# Recognition of a MarR Family Regulator by a Helical Minibinder

The starting design was an 85-residue helical minibinder that rested its second and third helices against a MarR family winged helix-turn-helix transcriptional regulator. All structures here were predicted, and all binding outcomes were computed from them rather than measured.

Target sequence: MDVPREDPASTADTTPPLTRRVGYVLKQALGLMRARMDEDLRPHGLTVPQYACLELLHGPADESPLELTNAELARGAFVSAQSMNQVVKTLHDRGLVERPAESVSGRRQPVRLTAAGRAAVTAAQGEVRAIEKRMLAPLTAAEGEATVAALTAMVAALHERPD

Starting design: MKKEIIEEIKYLKSIDIDKYTEEELDEILSFLEIKEIYYGFQEMKFLYKNRKNKKKYKEYKEYFEELFDTMDELREKAEEAKKKK

Here is the predicted structure of the unmutated complex.
Amino acid sequence: MDVPREDPASTADTTPPLTRRVGYVLKQALGLMRARMDEDLRPHGLTVPQYACLELLHGPADESPLELTNAELARGAFVSAQSMNQVVKTLHDRGLVERPAESVSGRRQPVRLTAAGRAAVTAAQGEVRAIEKRMLAPLTAAEGEATVAALTAMVAALHERPD
Amino acid sequence: MKKEIIEEIKYLKSIDIDKYTEEELDEILSFLEIKEIYYGFQEMKFLYKNRKNKKKYKEYKEYFEELFDTMDELREKAEEAKKKK
Repeated sequence: MDVPREDPASTADTTPPLTRRVGYVLKQALGLMRARMDEDLRPHGLTVPQYACLELLHGPADESPLELTNAELARGAFVSAQSMNQVVKTLHDRGLVERPAESVSGRRQPVRLTAAGRAAVTAAQGEVRAIEKRMLAPLTAAEGEATVAALTAMVAALHERPD
Repeated sequence: MKKEIIEEIKYLKSIDIDKYTEEELDEILSFLEIKEIYYGFQEMKFLYKNRKNKKKYKEYKEYFEELFDTMDELREKAEEAKKKK
């Protein structure tokens, strides 16, 4: 007589309480991270979405800044096109971004950093990177790497269609 | 990534919006939202990765533009079809 091998994860109600579910903890961590960013970016005169826009255009420290359209910026910052349109307008009015003289018209018209925009994102980067370090401080380097890998795997799982 | 984008565009263009119920149209719209989030991240990753190679950078910009345009067109058709029932 074969008795099915009991899988501990499948034998009882394995639904964790709300405060131990990964989705709930992720929401809390994101909320706290955004609140700290908002606090630390305020002296730089930047909102979180404004900083995200500048950082997307800035790119890696040793490279030329990118030219990105409003649609590309919205997708990269995970905000609506309408929200990013307002962000770009505000940054343009402040002289932090510009549209190249030979740009195409319409929604495909790219934006790039001005010298002032590069200075602004560079001045604020330390604050944002310090928040990343603070979040990781309770973890070993291996645990931090595993956390990024786990989150990346969760993103992939949610993207794939169930088939 | 190039092959994945090409295959996604081909799949999205194959969807016949007119054959779907309102519930199925809602599923398509949710599917497109998920794809937009995923491919938005991939877009930034590959534009950064190829920023020094002007030919590849331009190719990836064009591939992602076509992908998002295709998704936008399908979204608009799905939303219009929902209004008509």

Helix 2 laid Y38 against target H159, M44 against target L56 and L68, and Y48 against target G59 and L66. Beside these contacts lay a charged patch, where binder E43 paired with target R75 and binder K61 with target E72. Farther along helix 3, E65 and D69 engaged the target's basic R107–R108 segment. All substitutions below were made in the binder.

## 1. Positions 31, 57 and 69

Changing F to W at position 31, Y to R at position 57 and D to S at position 69 gave a predicted loss. W31 only grazed target R161, R57 traded packing on target L66 for a salt bridge to target E63, and S69 gave up the pairing with target R107 and R108. The new bridge apparently did not repay these losses, and the starting sequence remained the working design.

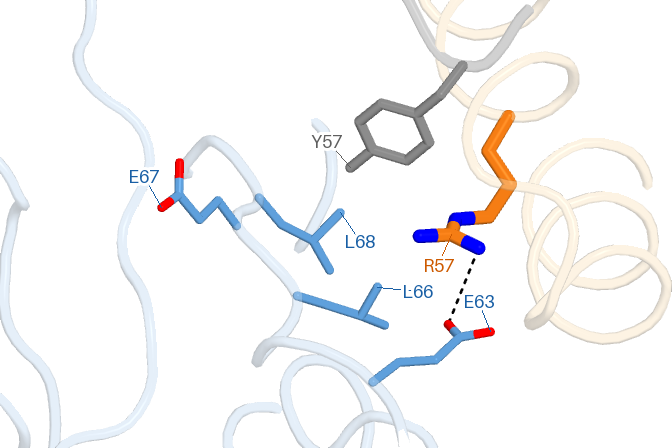
Y to R at position 57, with the old side chain gray, the new one orange, and target E63, L66, E67 and L68 blue. In every panel, a dashed line is a polar contact in that particular model; the text follows the consensus of the predictions, so the two can differ.

## 2. Positions 36, 43 and 61

With E to Q at position 36, E to D at position 43 and K to E at position 61, computed binding went down sharply. No reliable complex emerged. Plausibly, the shorter aspartate could not reach target R75, while E61 set a negative charge against target E72.

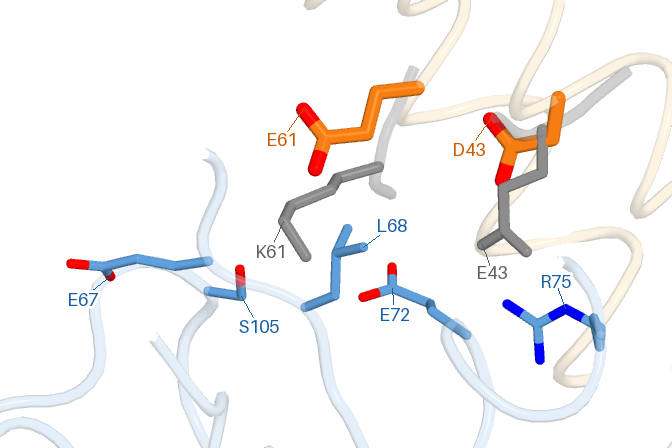
E to D at position 43 and K to E at position 61, with target E67, E72 and R75.

## 3. Positions 38, 65 and 68

A design carrying Y to A at position 38, E to P at position 65 and F to Y at position 68 was a far poorer predicted binder. Its placement was uncertain. Alanine removed the ring that had met target H159, and proline, besides removing the partner of target R108, may have distorted helix 3.

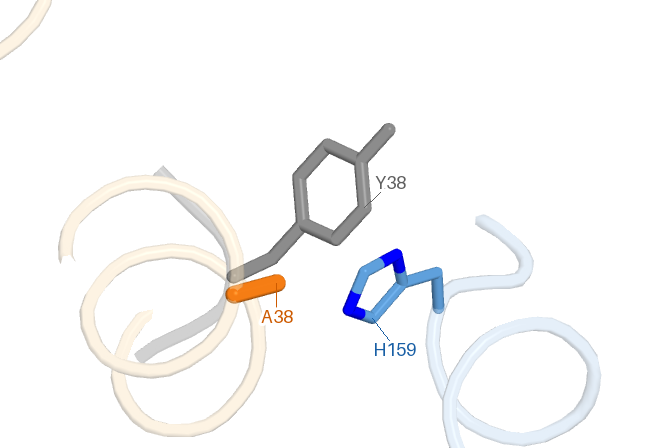
Y to A at position 38, with target H159.

## 4. Positions 40 and 51

Substituting G to S at position 40 and R to Y at position 51 produced a predicted gain. On helix 2, serine packed against target R75, which glycine had only brushed. In the following loop, tyrosine kept the contact with target P60 and met S64 in place of E63 and L66. Binder Y48 also reached target P60. Aromatic rings pack well against proline, which may have helped, although neither substitution was tested alone. Both entered the working design.

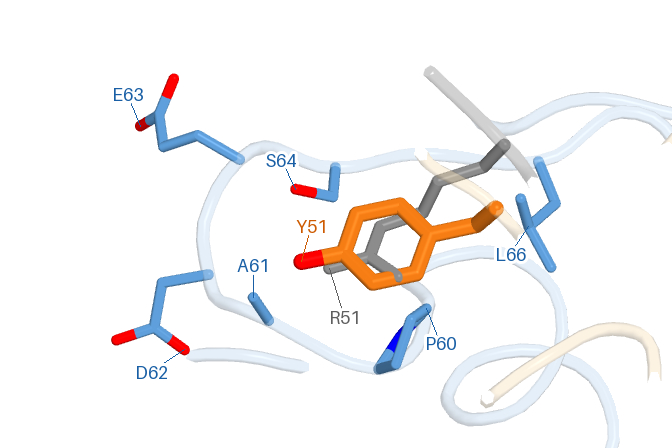
R to Y at position 51, with target P60, E63, S64 and L66.

## 5. Positions 41, 43 and 51

The combination of F to I at position 41, E to D at position 43 and Y to W at position 51 underperformed the working design in silico. I41 packed against target F78 and W51 added target A61, but D43 lost the salt bridge to target R75. Aspartate kept the charge, so side-chain length seemed to matter here.

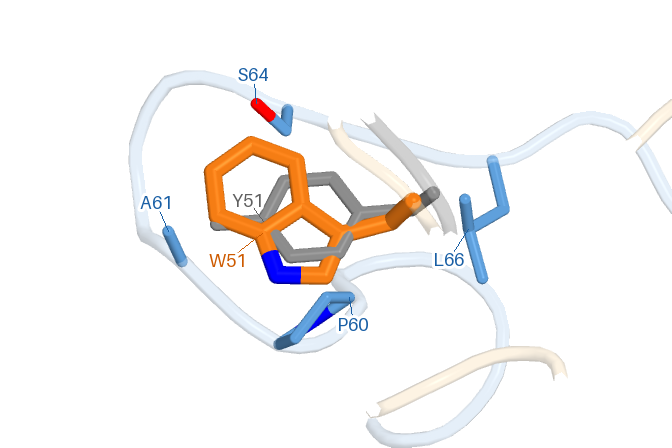
Y to W at position 51, with target P60, A61 and S64.

## 6. Positions 40 and 51

Together, S to E at position 40 and Y to Q at position 51 were expected to hurt binding. E40 lay against target R75 and F78 without forming a salt bridge, while Q51 kept target P60 but lost S64. An unpaired charge or the missing ring could have been responsible.

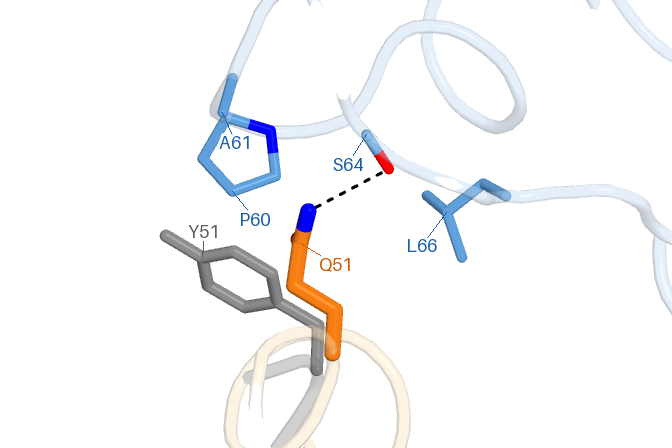
Y to Q at position 51, with target P60 and S64.

## 7. Positions 43 and 65

Computed binding fell after E to Q at position 43 and E to T at position 65. The neutral replacements lost the salt bridges to target R75 and R108, respectively. E43 had sat near the like charge of target E72, but relieving that repulsion apparently did not compensate.

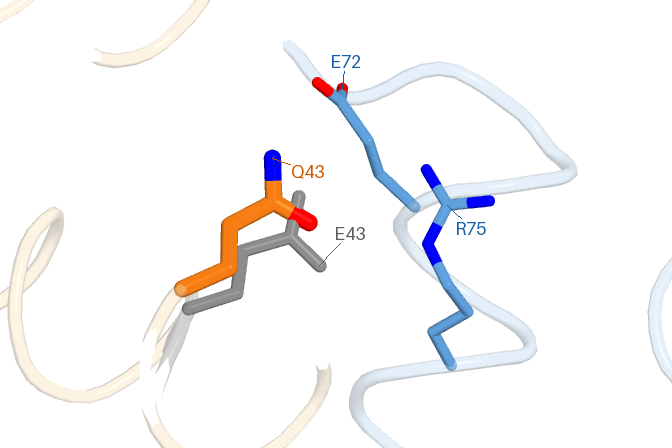
E to Q at position 43, with target E72 and R75.

## 8. Positions 8, 22 and 61

Introducing E to M at position 8, E to K at position 22 and K to R at position 61 left computed binding about the same. Positions 8 and 22 had no lasting target contact before or after. Like lysine, R61 paired with target E72 and hydrogen-bonded to the backbone of target E67, suggesting that either cation served. The substitutions were not kept.

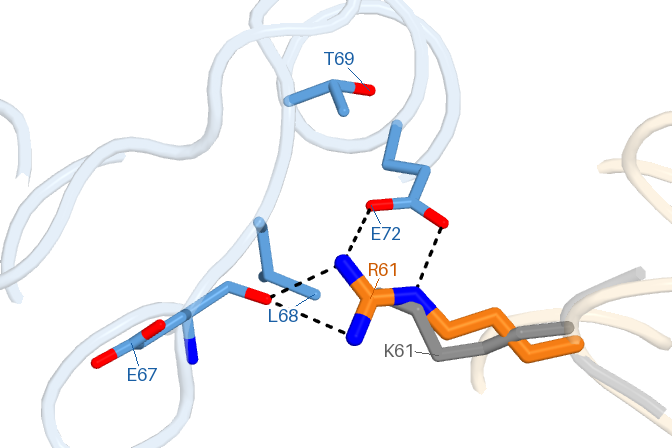
K to R at position 61, with target E67 and E72.

## 9. Positions 40, 43 and 51

Changing S to M at position 40, E to W at position 43 and Y to R at position 51 brought a large predicted loss. The binder could not be placed with confidence. Since the starting design had accommodated R51, a likelier cause was crowding near target R75 together with the loss of its acidic partner.

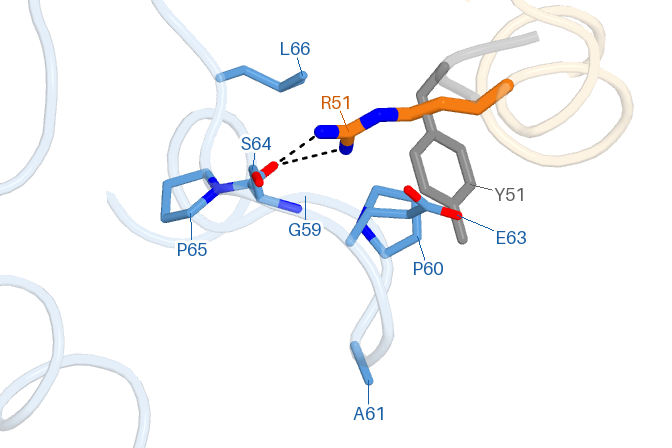
Y to R at position 51, with target P60, E63, S64 and L66.

## 10. Positions 43 and 65

The design with E to A at position 43 and E to M at position 65 was a poorer predicted binder. A43 made no lasting contact, and M65 leaned on target E72 instead of pairing with target R108. Nonpolar side chains seemed a poor exchange for acids facing the target's arginines.

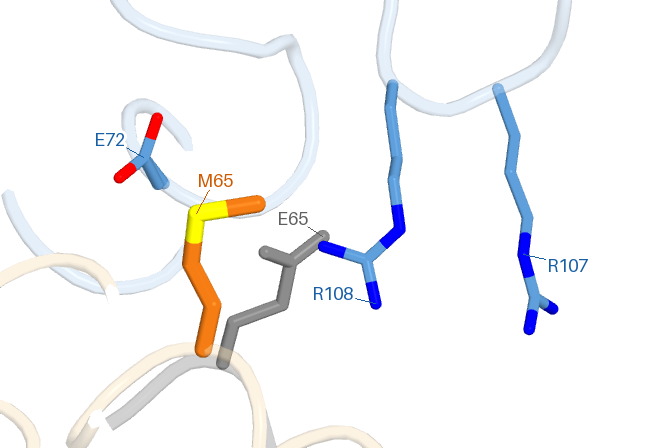
E to M at position 65, with target E72, R107 and R108.

## 11. Positions 48 and 69

With Y to F at position 48 and D to K at position 69, predicted binding was essentially unchanged. F48 retained the packing on target G59, P60 and L66 and added L56, while K69 lost the bridge to target R108. Both the hydroxyl and the acid appeared dispensable, although opposing effects could have cancelled. The working design stayed as it was.

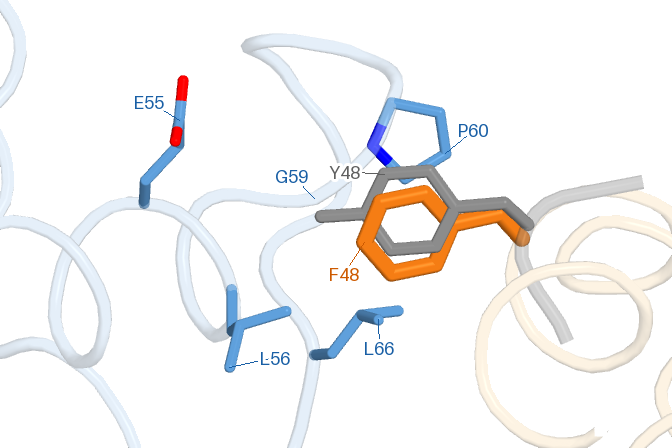
Y to F at position 48, with target L56, G59, P60 and L66.

## 12. Positions 39 and 43

Pairing Y to T at position 39 with E to W at position 43 lowered computed binding. Position 39 lost only a glancing contact with target H159, whereas W43 forfeited the bridge to target R75 and found no replacement. The latter seemed the greater cost.

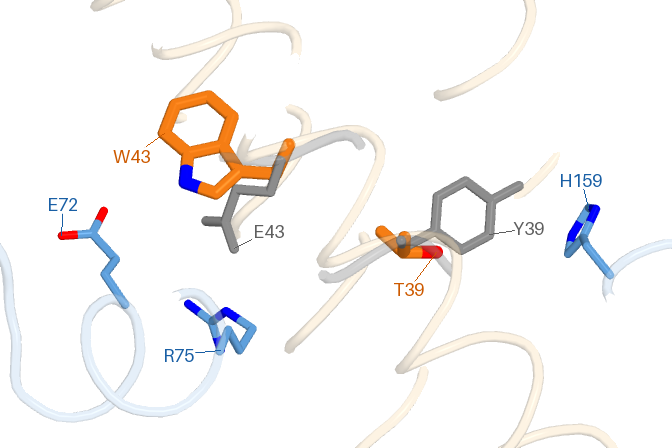
E to W at position 43 and Y to T at position 39, with target E72, R75 and H159.

## 13. Positions 40, 43 and 48

A design combining S to Y at position 40, E to Y at position 43 and Y to M at position 48 underperformed badly in silico. It yielded no dependable model of the complex. As in design 9, bulky residues replaced those facing target R75, and losing the ring beside target P60 may have added to the cost.

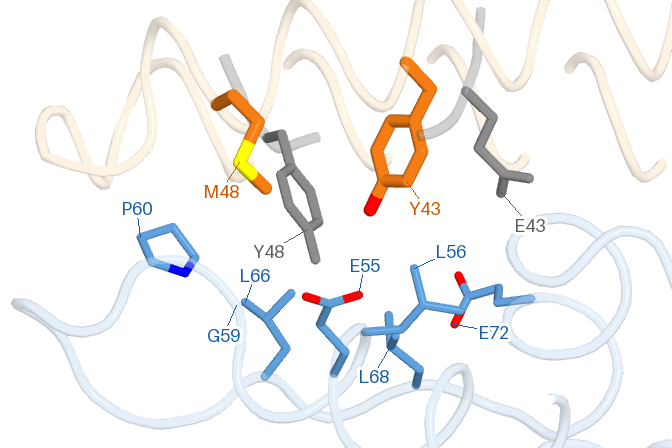
Y to M at position 48 and E to Y at position 43, with target G59, P60, L66 and E72.

## 14. Positions 31, 36 and 41

After F to Y at position 31, E to K at position 36 and F to G at position 41, computed binding went up sharply. Y31 packed against target R161, a contact F31 no longer made in the working design. K36 had no steady partner, and G41 merely skimmed target F78, as phenylalanine had. Elsewhere, binder K35 gained a hydrogen bond to target H159, and binder S40 reached target F78.

Removing a bulky, little-used ring may have let helix 2 settle against the target, but the contacts did not reveal which substitution mattered most. All three joined the working design.

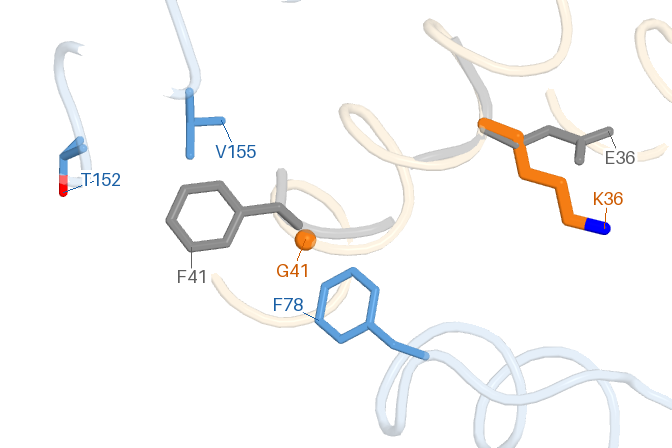
F to G at position 41 and E to K at position 36, with target F78, T152 and V155.

## 15. Positions 4, 43 and 69

Substituting E to L at position 4, E to M at position 43 and D to Y at position 69 gave a predicted loss against the new working design. L4 lost a marginal contact with target H159, and Y69 could not pair with target R108. M43 packed against target E72 and R75, but packing apparently did not replace charge complementarity.

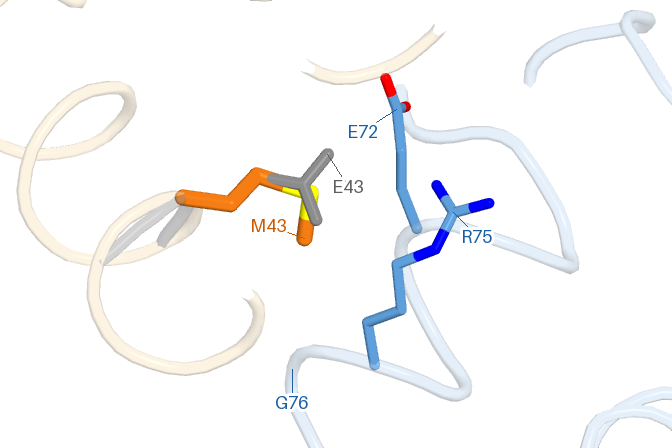
E to M at position 43, with target E72, R75 and G76.

## 16. Positions 37 and 38

Changing I to V at position 37 and Y to I at position 38 made a much poorer predicted binder. Local contacts did not explain it: V37 still brushed target F78, and I38 still met target V155 and H159. However, binder Y31, I34 and S40 lost their packing on target R161, H159 and F78, respectively, suggesting that helix 2 had shifted.

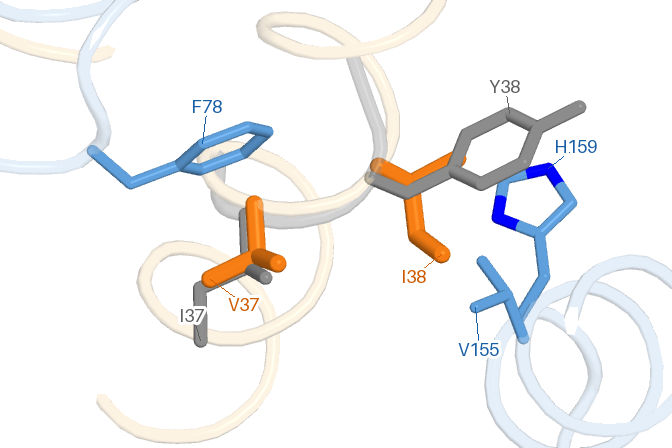
Y to I at position 38 and I to V at position 37, with target F78, V155 and H159.

## The final design and the target's preferences

Design 14 was the best overall, a far better predicted binder than the start, with a confidently modelled interface. It carried S40 and Y51 from design 4, plus Y31, K36 and G41.

Final design: MKKEIIEEIKYLKSIDIDKYTEEELDEILSYLEIKKIYYSGQEMKFLYKNYKNKKKYKEYKEYFEELFDTMDELREKAEEAKKKK

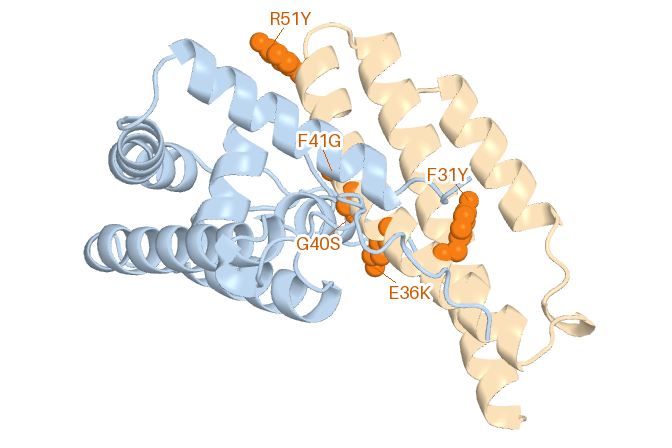
The final complex, with the target pale blue, the binder pale orange and the side chains that differ from the start as orange spheres.

The predictions favored aromatic and hydrophobic packing along helix 2 and its following loop: Y31 on target R161, Y38 on target V155 and H159, M44 on target L56 and L68, and Y or F at position 48 with Y51 on target P60. Between these, they favored small residues, S40 and G41, near target F78.

At the charged patch, they favored glutamate at position 43 for target R75, lysine or arginine at position 61 for target E72, and glutamate at position 65 for target R108. The acid at position 69 appeared less important.

The changes to avoid were replacing binder Y38, E43, Y51 or E65, enlarging S40, and reversing the charge at position 61. Each accompanied a predicted loss whenever it was tried, though always alongside other substitutions, so its individual role remained an inference.